The starting design is a 113-residue nanobody that sits against a patch of β-strands on its target, a 3-hydroxyacyl-CoA dehydrogenase from Actinomycetes (possibly just one domain of it). Every structure and binding verdict here comes from computation rather than experiment.

Target sequence: MPEHDVLRTDLPDPGPWAALLARAIVEVVTGARQAPQLRRWLLPDLYAALVGVHLSPCARGTTPIHVRTCAIDEKHTEVAVIVATATRTYALALRLEEYRGRWMTTALELA

Starting nanobody: DVQLVESGGGLVQPGGSLRLSCAASESISGFLLMAWYRQGPGEQRELVAVIYSDDYTYYADSVKGRFTISRDNAKNMVYLLMSNLRPEDTAVYYCNRLSFGPWGQGTQVTVSS

Residues are numbered sequentially along each chain, not by an antibody scheme. In the binder's CDR1 loop, Leu32 and Leu33 cover the target around Ala93, and both make backbone hydrogen bonds to its Glu109. In CDR2, Tyr52, Tyr56 and Tyr58 lie across target Ala80, His66 and Ile82, while Asp54 pairs with target Arg68. In CDR3, Arg97 forms a salt bridge with target Glu109, Ser99 bonds backbone to backbone with target Leu110, and Phe100 rests on target Val53 and Leu55.

Each trial mutates the best binder so far, called the reference.

## Trial 1: Position 32

Does leucine 32 to proline strengthen predicted binding?

Result: No, predicted binding gets much weaker. Leucine touches target Ala93 and Ala107 through Glu109, whereas proline only grazes target Glu78. The binder's neighboring Leu33 loses contacts too. Proline's constrained backbone, with no amide hydrogen, probably distorts the loop.

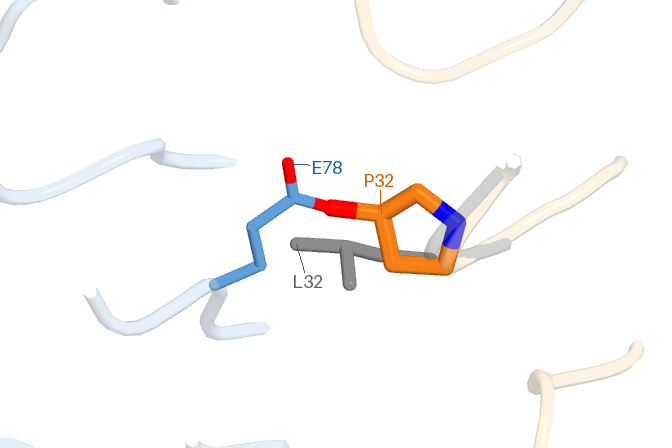
Leucine 32 to proline near target Glu78, with the old binder laid onto the new pose, the old side chain gray, the new one orange and the target blue. Here and below, any dashes link polar atoms that lie close in one sampled model; the discussion ignores those that don't recur across predictions.

## Trial 2: Positions 31 and 58

Is there any binding benefit from phenylalanine 31 to aspartate with tyrosine 58 to phenylalanine?

Result: None, the pair is a large predicted liability. Asp31 puts a negative charge beside target Glu109, and binder Arg97 loses its salt bridge there. Phe58 keeps the contact with target Ile82. Repulsion is a plausible cause, though the mutations are not tested separately.

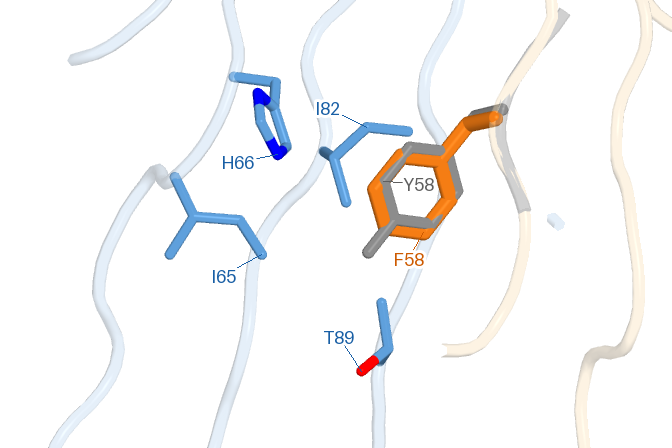
Tyrosine 58 to phenylalanine, with target Ile82 and Thr89.

## Trial 3: Position 56

Is the tyrosine 56 to histidine variant predicted to be the better binder?

Result: No, it is predicted to be worse. Tyrosine hydrogen-bonds to target His66 and lies against His66, Arg68 and Ala80. The smaller histidine retains only Arg68, suggesting that tyrosine's reach and hydroxyl matter here.

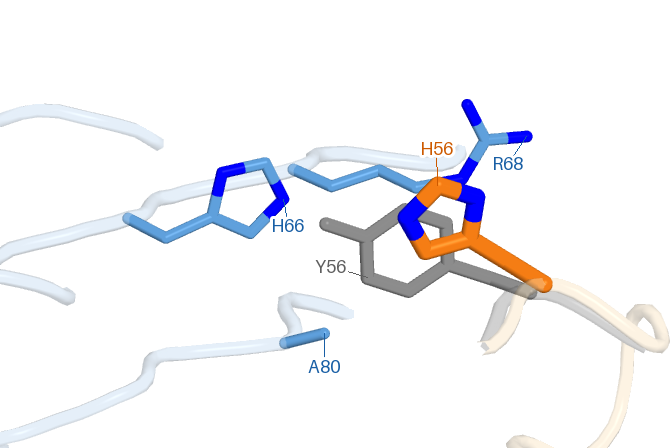
Tyrosine 56 to histidine, beside target His66, Arg68 and Ala80.

## Trial 4: Position 52

Does binding get worse or better with tyrosine 52 to methionine?

Result: Much worse, by prediction. Tyrosine covers target Ala80, Leu92 and Ala93 and hydrogen-bonds to the Leu92 backbone. The variant cannot be placed reliably on the target, perhaps because flexible methionine offers neither a flat ring nor a side-chain hydrogen-bond donor.

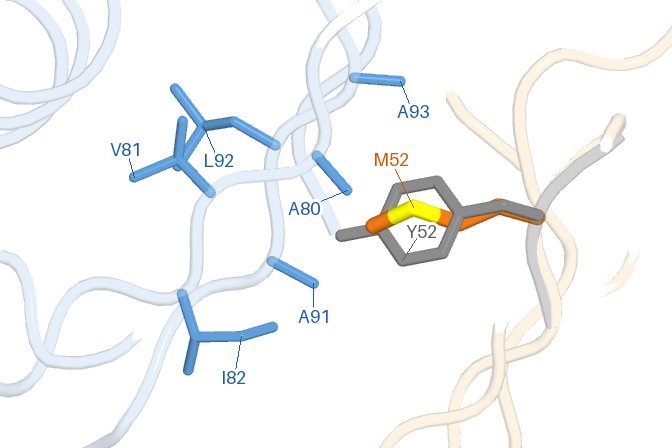
Tyrosine 52 to methionine, laid onto the earlier pose near target Ala80, Leu92 and Ala93.

## Trial 5: Positions 56 and 99

Do tyrosine 56 to arginine and serine 99 to valine make this a better binder?

Result: No, they make a worse one in the model. Arg56 gives up the bond to target His66 and brings a like charge near target Arg68. Val99 keeps the backbone bond to target Leu110 and reaches Leu55, but loses serine's bond to Arg88. Binder Tyr52 also loses its hydrogen bond, so several causes are possible.

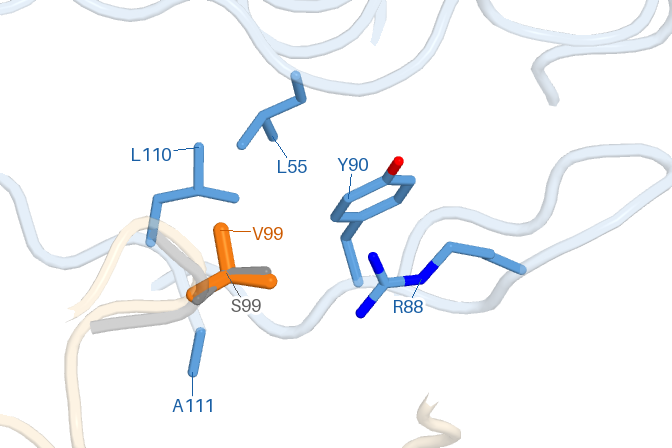
Serine 99 to valine, among target Leu55, Arg88 and Leu110.

## Trial 6: Positions 99 and 100

What is the verdict on serine 99 to alanine with phenylalanine 100 to tryptophan: tighter, looser or the same?

Result: Predicted binding is tighter. Ala99 drops the hydrogen bond to target Arg88 but preserves the backbone bond to Leu110. Trp100 still touches target Val53 and Leu55 and adds Leu110. The larger ring may cover this hydrophobic patch better, although the credit belongs to the pair. Both mutations carry forward into the new reference.

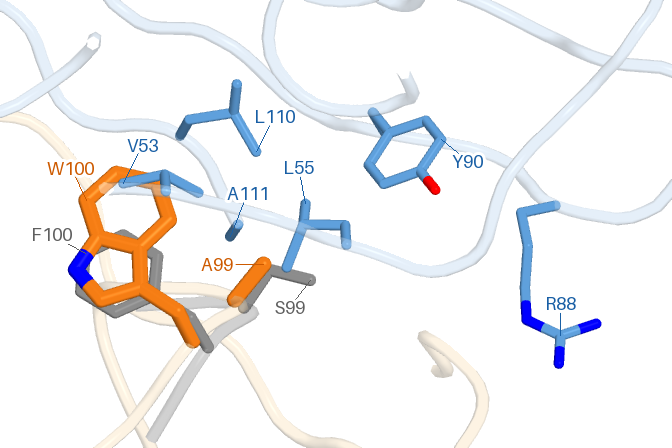
Serine 99 to alanine and phenylalanine 100 to tryptophan, with target Val53, Leu55, Arg88 and Leu110.

## Trial 7: Positions 56 and 58

Do tyrosine 56 to phenylalanine and tyrosine 58 to glycine strengthen binding?

Result: No, computed binding is far weaker. Lacking the hydroxyl, Phe56 loses the bond to target His66 and touches only Arg68. Gly58 has no side chain to lay on target Ile82. Together they appear to strip away much of CDR2's grip.

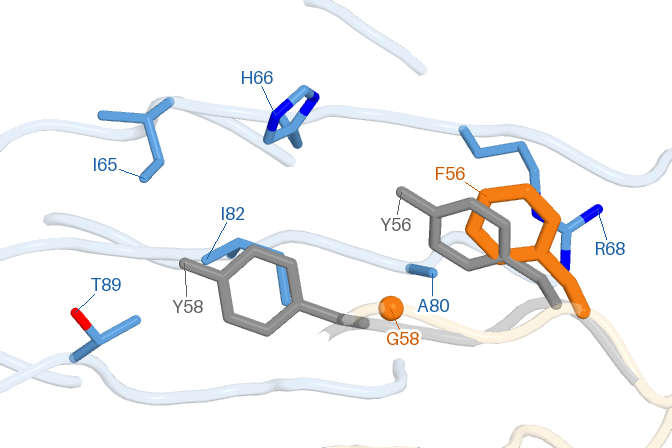
Tyrosine 56 to phenylalanine and tyrosine 58 to glycine, near target His66, Arg68 and Ile82.

## Trial 8: Positions 32 and 52

Is there any benefit from leucine 32 to phenylalanine with tyrosine 52 to tryptophan?

Result: No benefit and no harm are predicted. Phe32 keeps leucine's contacts except target Leu108. Trp52 still hydrogen-bonds to the target's Leu92 backbone, while its packing shifts toward Ile82. The essential chemistry seems preserved, and the reference stays as it is.

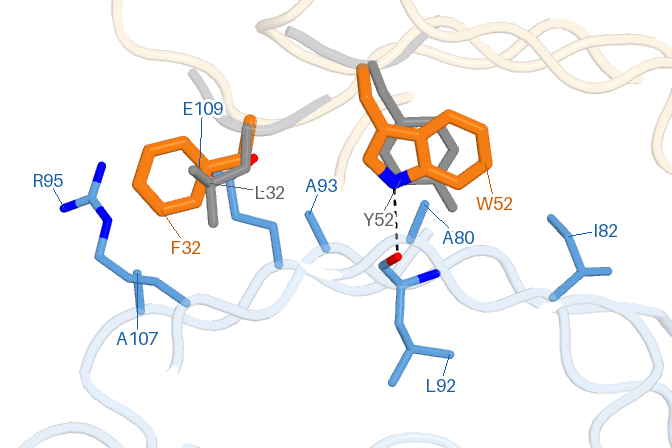
Leucine 32 to phenylalanine and tyrosine 52 to tryptophan, with target Ile82, Leu92, Ala93 and Glu109.

## Trial 9: Position 33

Is the leucine 33 to arginine variant predicted to bind better?

Result: No, it is predicted to be far worse. Leucine nestles among target Ala91, Leu92, Ala93, Glu109 and Ala111. With arginine, no dependable pose emerges. A long, charged side chain probably fits poorly in this mostly nonpolar spot, even with a glutamate nearby.

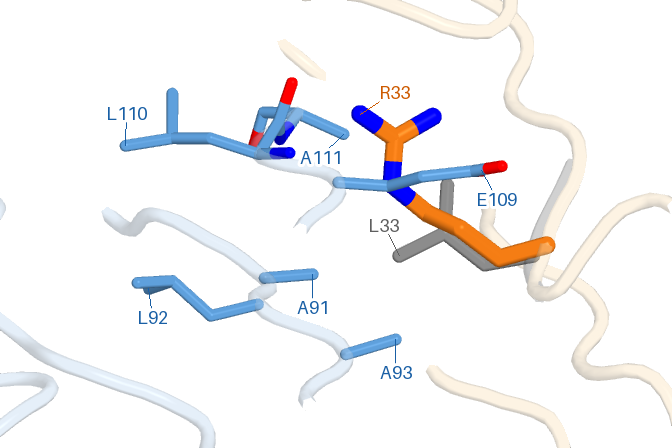
Leucine 33 to arginine, by target Ala91, Ala93 and Glu109.

## Trial 10: Position 32

Is binding worse or better with leucine 32 to aspartate?

Result: The prediction is much worse. Leucine's contacts include target Ala93, Ala107 and Glu109, while the variant's placement is uncertain. Aspartate would likely sacrifice hydrophobic packing and repel the glutamate.

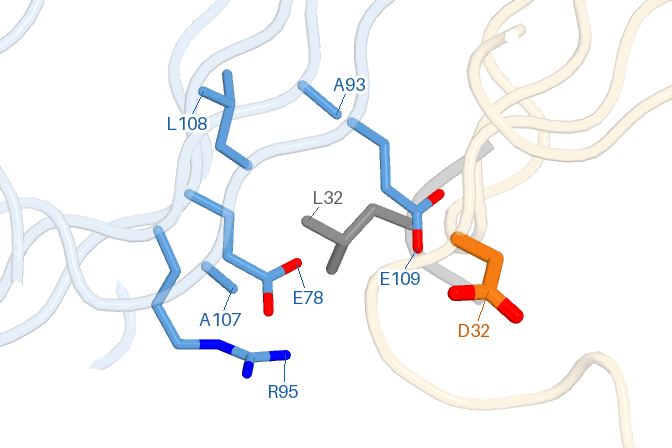
Leucine 32 to aspartate, overlaid on the earlier pose beside target Ala93, Ala107 and Glu109.

## Trial 11: Positions 32 and 54

Do leucine 32 to isoleucine and aspartate 54 to leucine make a better binder?

Result: No, the model rates it worse. Ile32 no longer reaches target Ala107 or Leu108. Leu54 trades the salt bridge with target Arg68 for contact with Cys70 and Glu78. Either loss could be responsible.

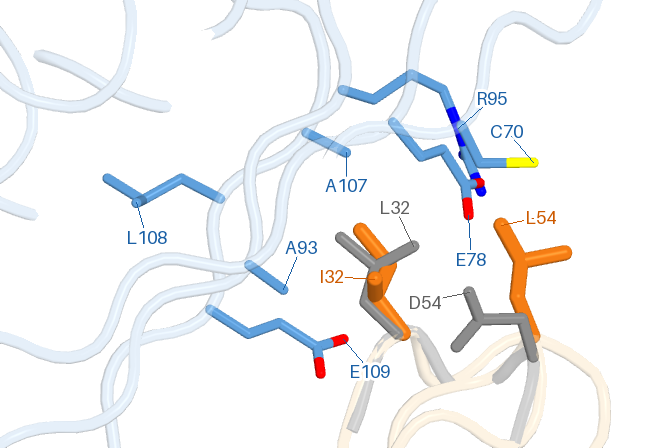
Leucine 32 to isoleucine and aspartate 54 to leucine, with target Cys70, Glu78, Ala93 and Glu109.

## Trial 12: Position 53

Serine 53 to histidine: tighter, looser or the same?

Result: Predicted binding is about the same. Both residues hydrogen-bond to target Glu78, so the ring seems to add little. The reference keeps serine.

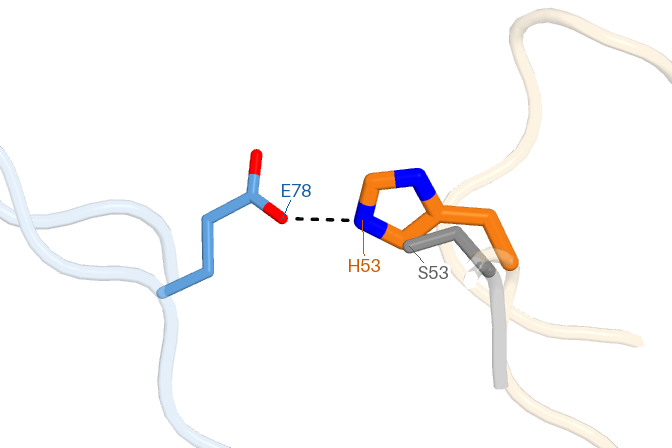
Serine 53 to histidine, next to target Glu78.

## Trial 13: Position 31

Does phenylalanine 31 to tyrosine strengthen binding?

Result: No, modelled binding stays about level. Either ring merely brushes target Glu109, and the added hydroxyl finds no bonding partner on the target. The reference keeps phenylalanine.

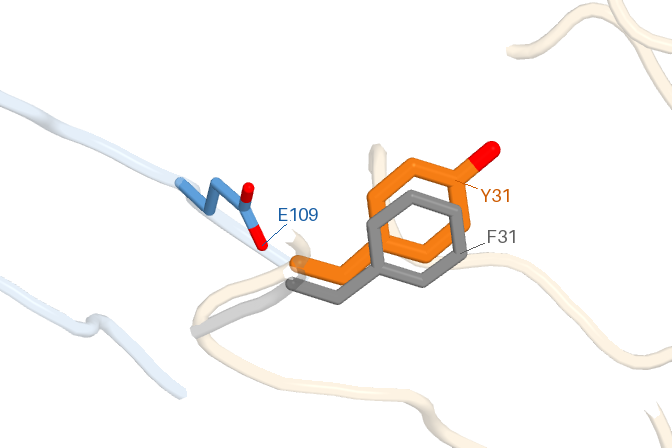
Phenylalanine 31 to tyrosine, near target Glu109.

## Trial 14: Positions 52 and 97

Is anything gained from tyrosine 52 to phenylalanine with arginine 97 to tyrosine?

Result: Nothing, and the predicted cost is large. Phe52 still covers target Ala80 and Ala93, but its ring cannot hydrogen-bond to Leu92. Tyr97 gives up the salt bridge with target Glu109 for a glancing contact. Two polar anchors vanish together, so their shares are unclear.

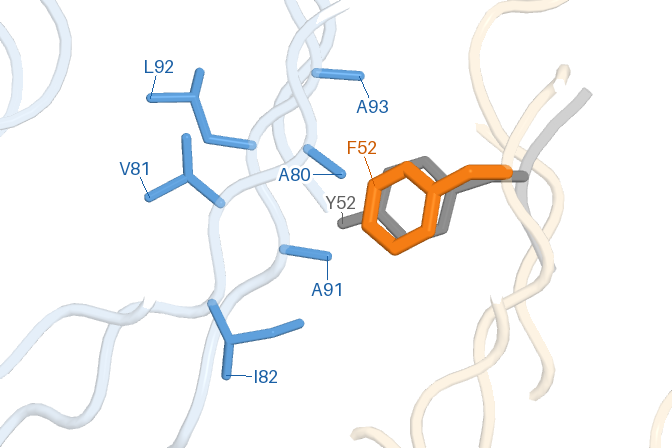
Tyrosine 52 to phenylalanine, over target Ala80, Leu92 and Ala93.

## Trial 15: Position 97

Is the arginine 97 to threonine variant predicted to be the better binder?

Result: No, it is predicted to be much worse. Short, neutral threonine hardly reaches target Glu109, and the salt bridge disappears. As a lone mutation, this is good evidence that a positive charge near that glutamate matters.

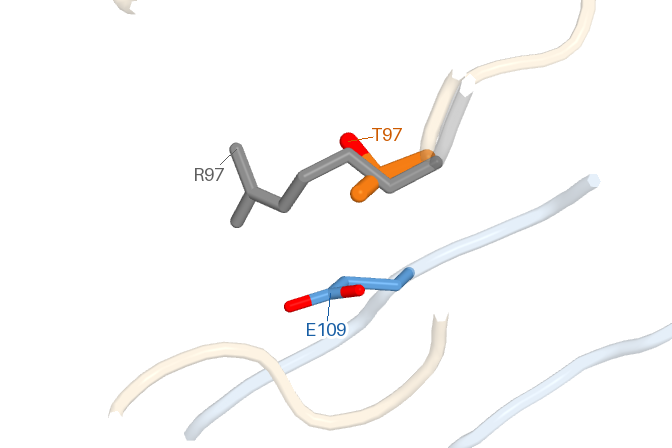
Arginine 97 to threonine, with target Glu109.

## Trial 16: Position 33

Does leucine 33 to tyrosine leave binding worse or better?

Result: Far worse, the model says. Leucine fits against the target's strands at Ala91, Ala93 and Ala111, but the variant finds no convincing binding position. Since arginine also fares badly here, limited room is a likely explanation.

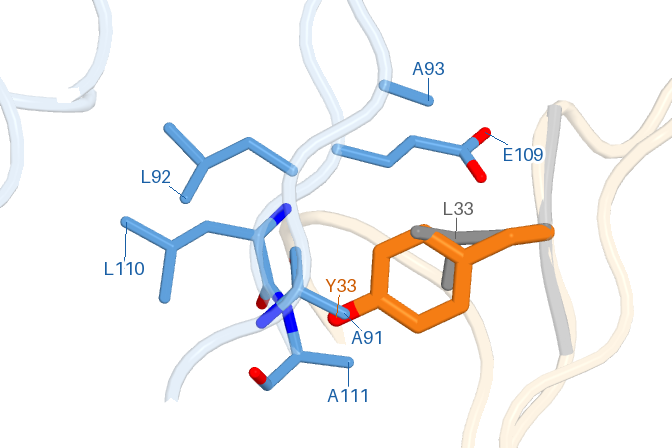
Leucine 33 to tyrosine, laid onto the earlier pose by target Ala91, Ala93 and Ala111.

## Trial 17: Positions 33 and 99

Does pairing leucine 33 to tyrosine with alanine 99 to isoleucine make a better binder?

Result: No, a much worse one is predicted. Without a trustworthy pose, the fate of Ala99's backbone bond to target Leu110 is unknown. Tyr33 alone already causes a large drop, so this says little about isoleucine.

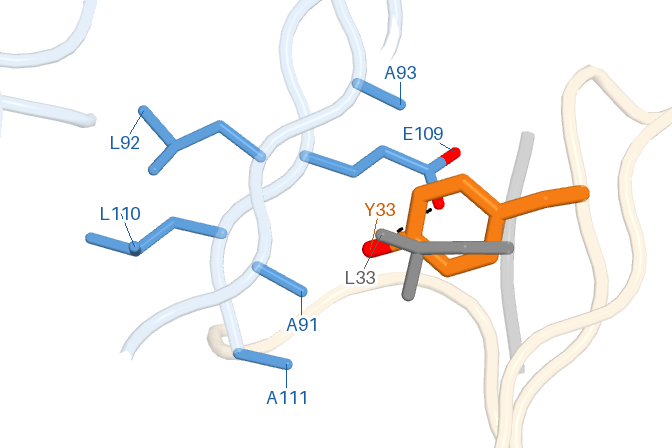
Leucine 33 to tyrosine, with target Ala91, Ala93 and Leu110.

## Trial 18: Positions 58 and 97

What is the verdict on tyrosine 58 to aspartate with arginine 97 to tyrosine?

Result: Expected binding is much looser. The mutations remove the ring resting on target Ile82 and the charge paired with target Glu109. Both losses may contribute, but the variant's pose is too uncertain to read new contacts from.

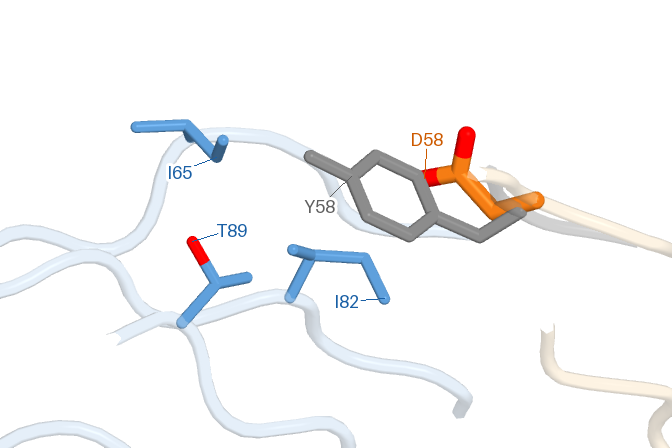
Tyrosine 58 to aspartate, overlaid on the earlier pose near target Ile65, Ile82 and Thr89.

## Trial 19: Position 98

Does leucine 98 to arginine strengthen binding?

Result: Yes, it strengthens predicted binding. Leucine only skims target Leu110 and Ala111, whereas arginine lies against target Glu109 and forms a salt bridge with it. Binder Leu32 and Leu33 lose their backbone hydrogen bonds to that glutamate, but the new pairing apparently outweighs this. The variant becomes the reference.

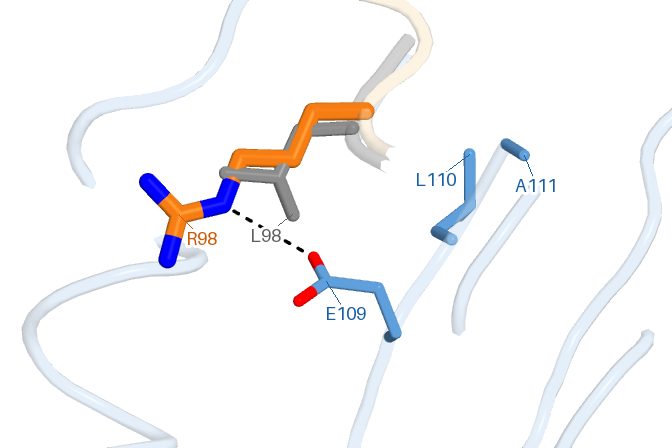
Leucine 98 to arginine, beside target Glu109, Leu110 and Ala111.

## What this target wants

The best design combines serine 99 to alanine, phenylalanine 100 to tryptophan and leucine 98 to arginine. It is predicted to bind far better than the start, with a confidently modelled interface.

Final nanobody: DVQLVESGGGLVQPGGSLRLSCAASESISGFLLMAWYRQGPGEQRELVAVIYSDDYTYYADSVKGRFTISRDNAKNMVYLLMSNLRPEDTAVYYCNRRAWGPWGQGTQVTVSS

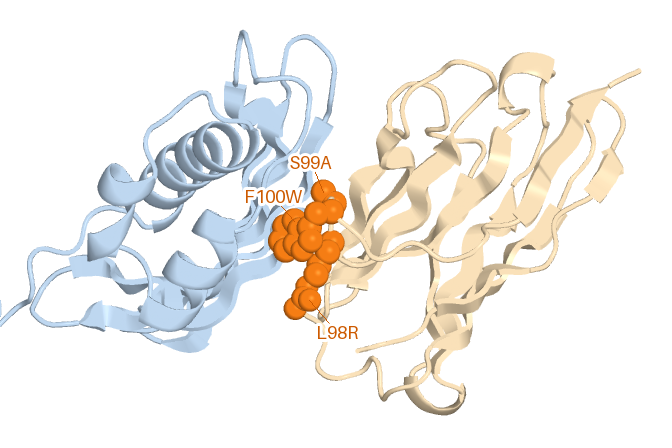
The final complex, with the target pale blue, the binder pale orange and the side chains that differ from the start as orange spheres.

The predictions favor hydrophobic side chains over the target's alanine-rich strands. Keep leucine at binder position 33, where larger replacements do badly. Position 32 also suits leucine and tolerates phenylalanine alongside Trp52, but not proline or aspartate.

In CDR2, they favor a ring at 52 that can donate a hydrogen bond to the target's Leu92 backbone, and tyrosine at 56 to reach target His66. Asp54, paired with target Arg68, and Tyr58, on target Ile82, also look worth keeping, though that evidence comes only from double mutations.

In CDR3, they favor a small residue at 99, bonded backbone to backbone with target Leu110, together with tryptophan at 100 over target Val53 and Leu110. They also reward an arginine facing target Glu109. Arg97 fills that role at first, and Arg98 holds the salt bridge in the final design, where Arg97 is still present. Avoid leaving that glutamate without a positive partner, and be wary of acidic residues beside it or basic ones beside target Arg68.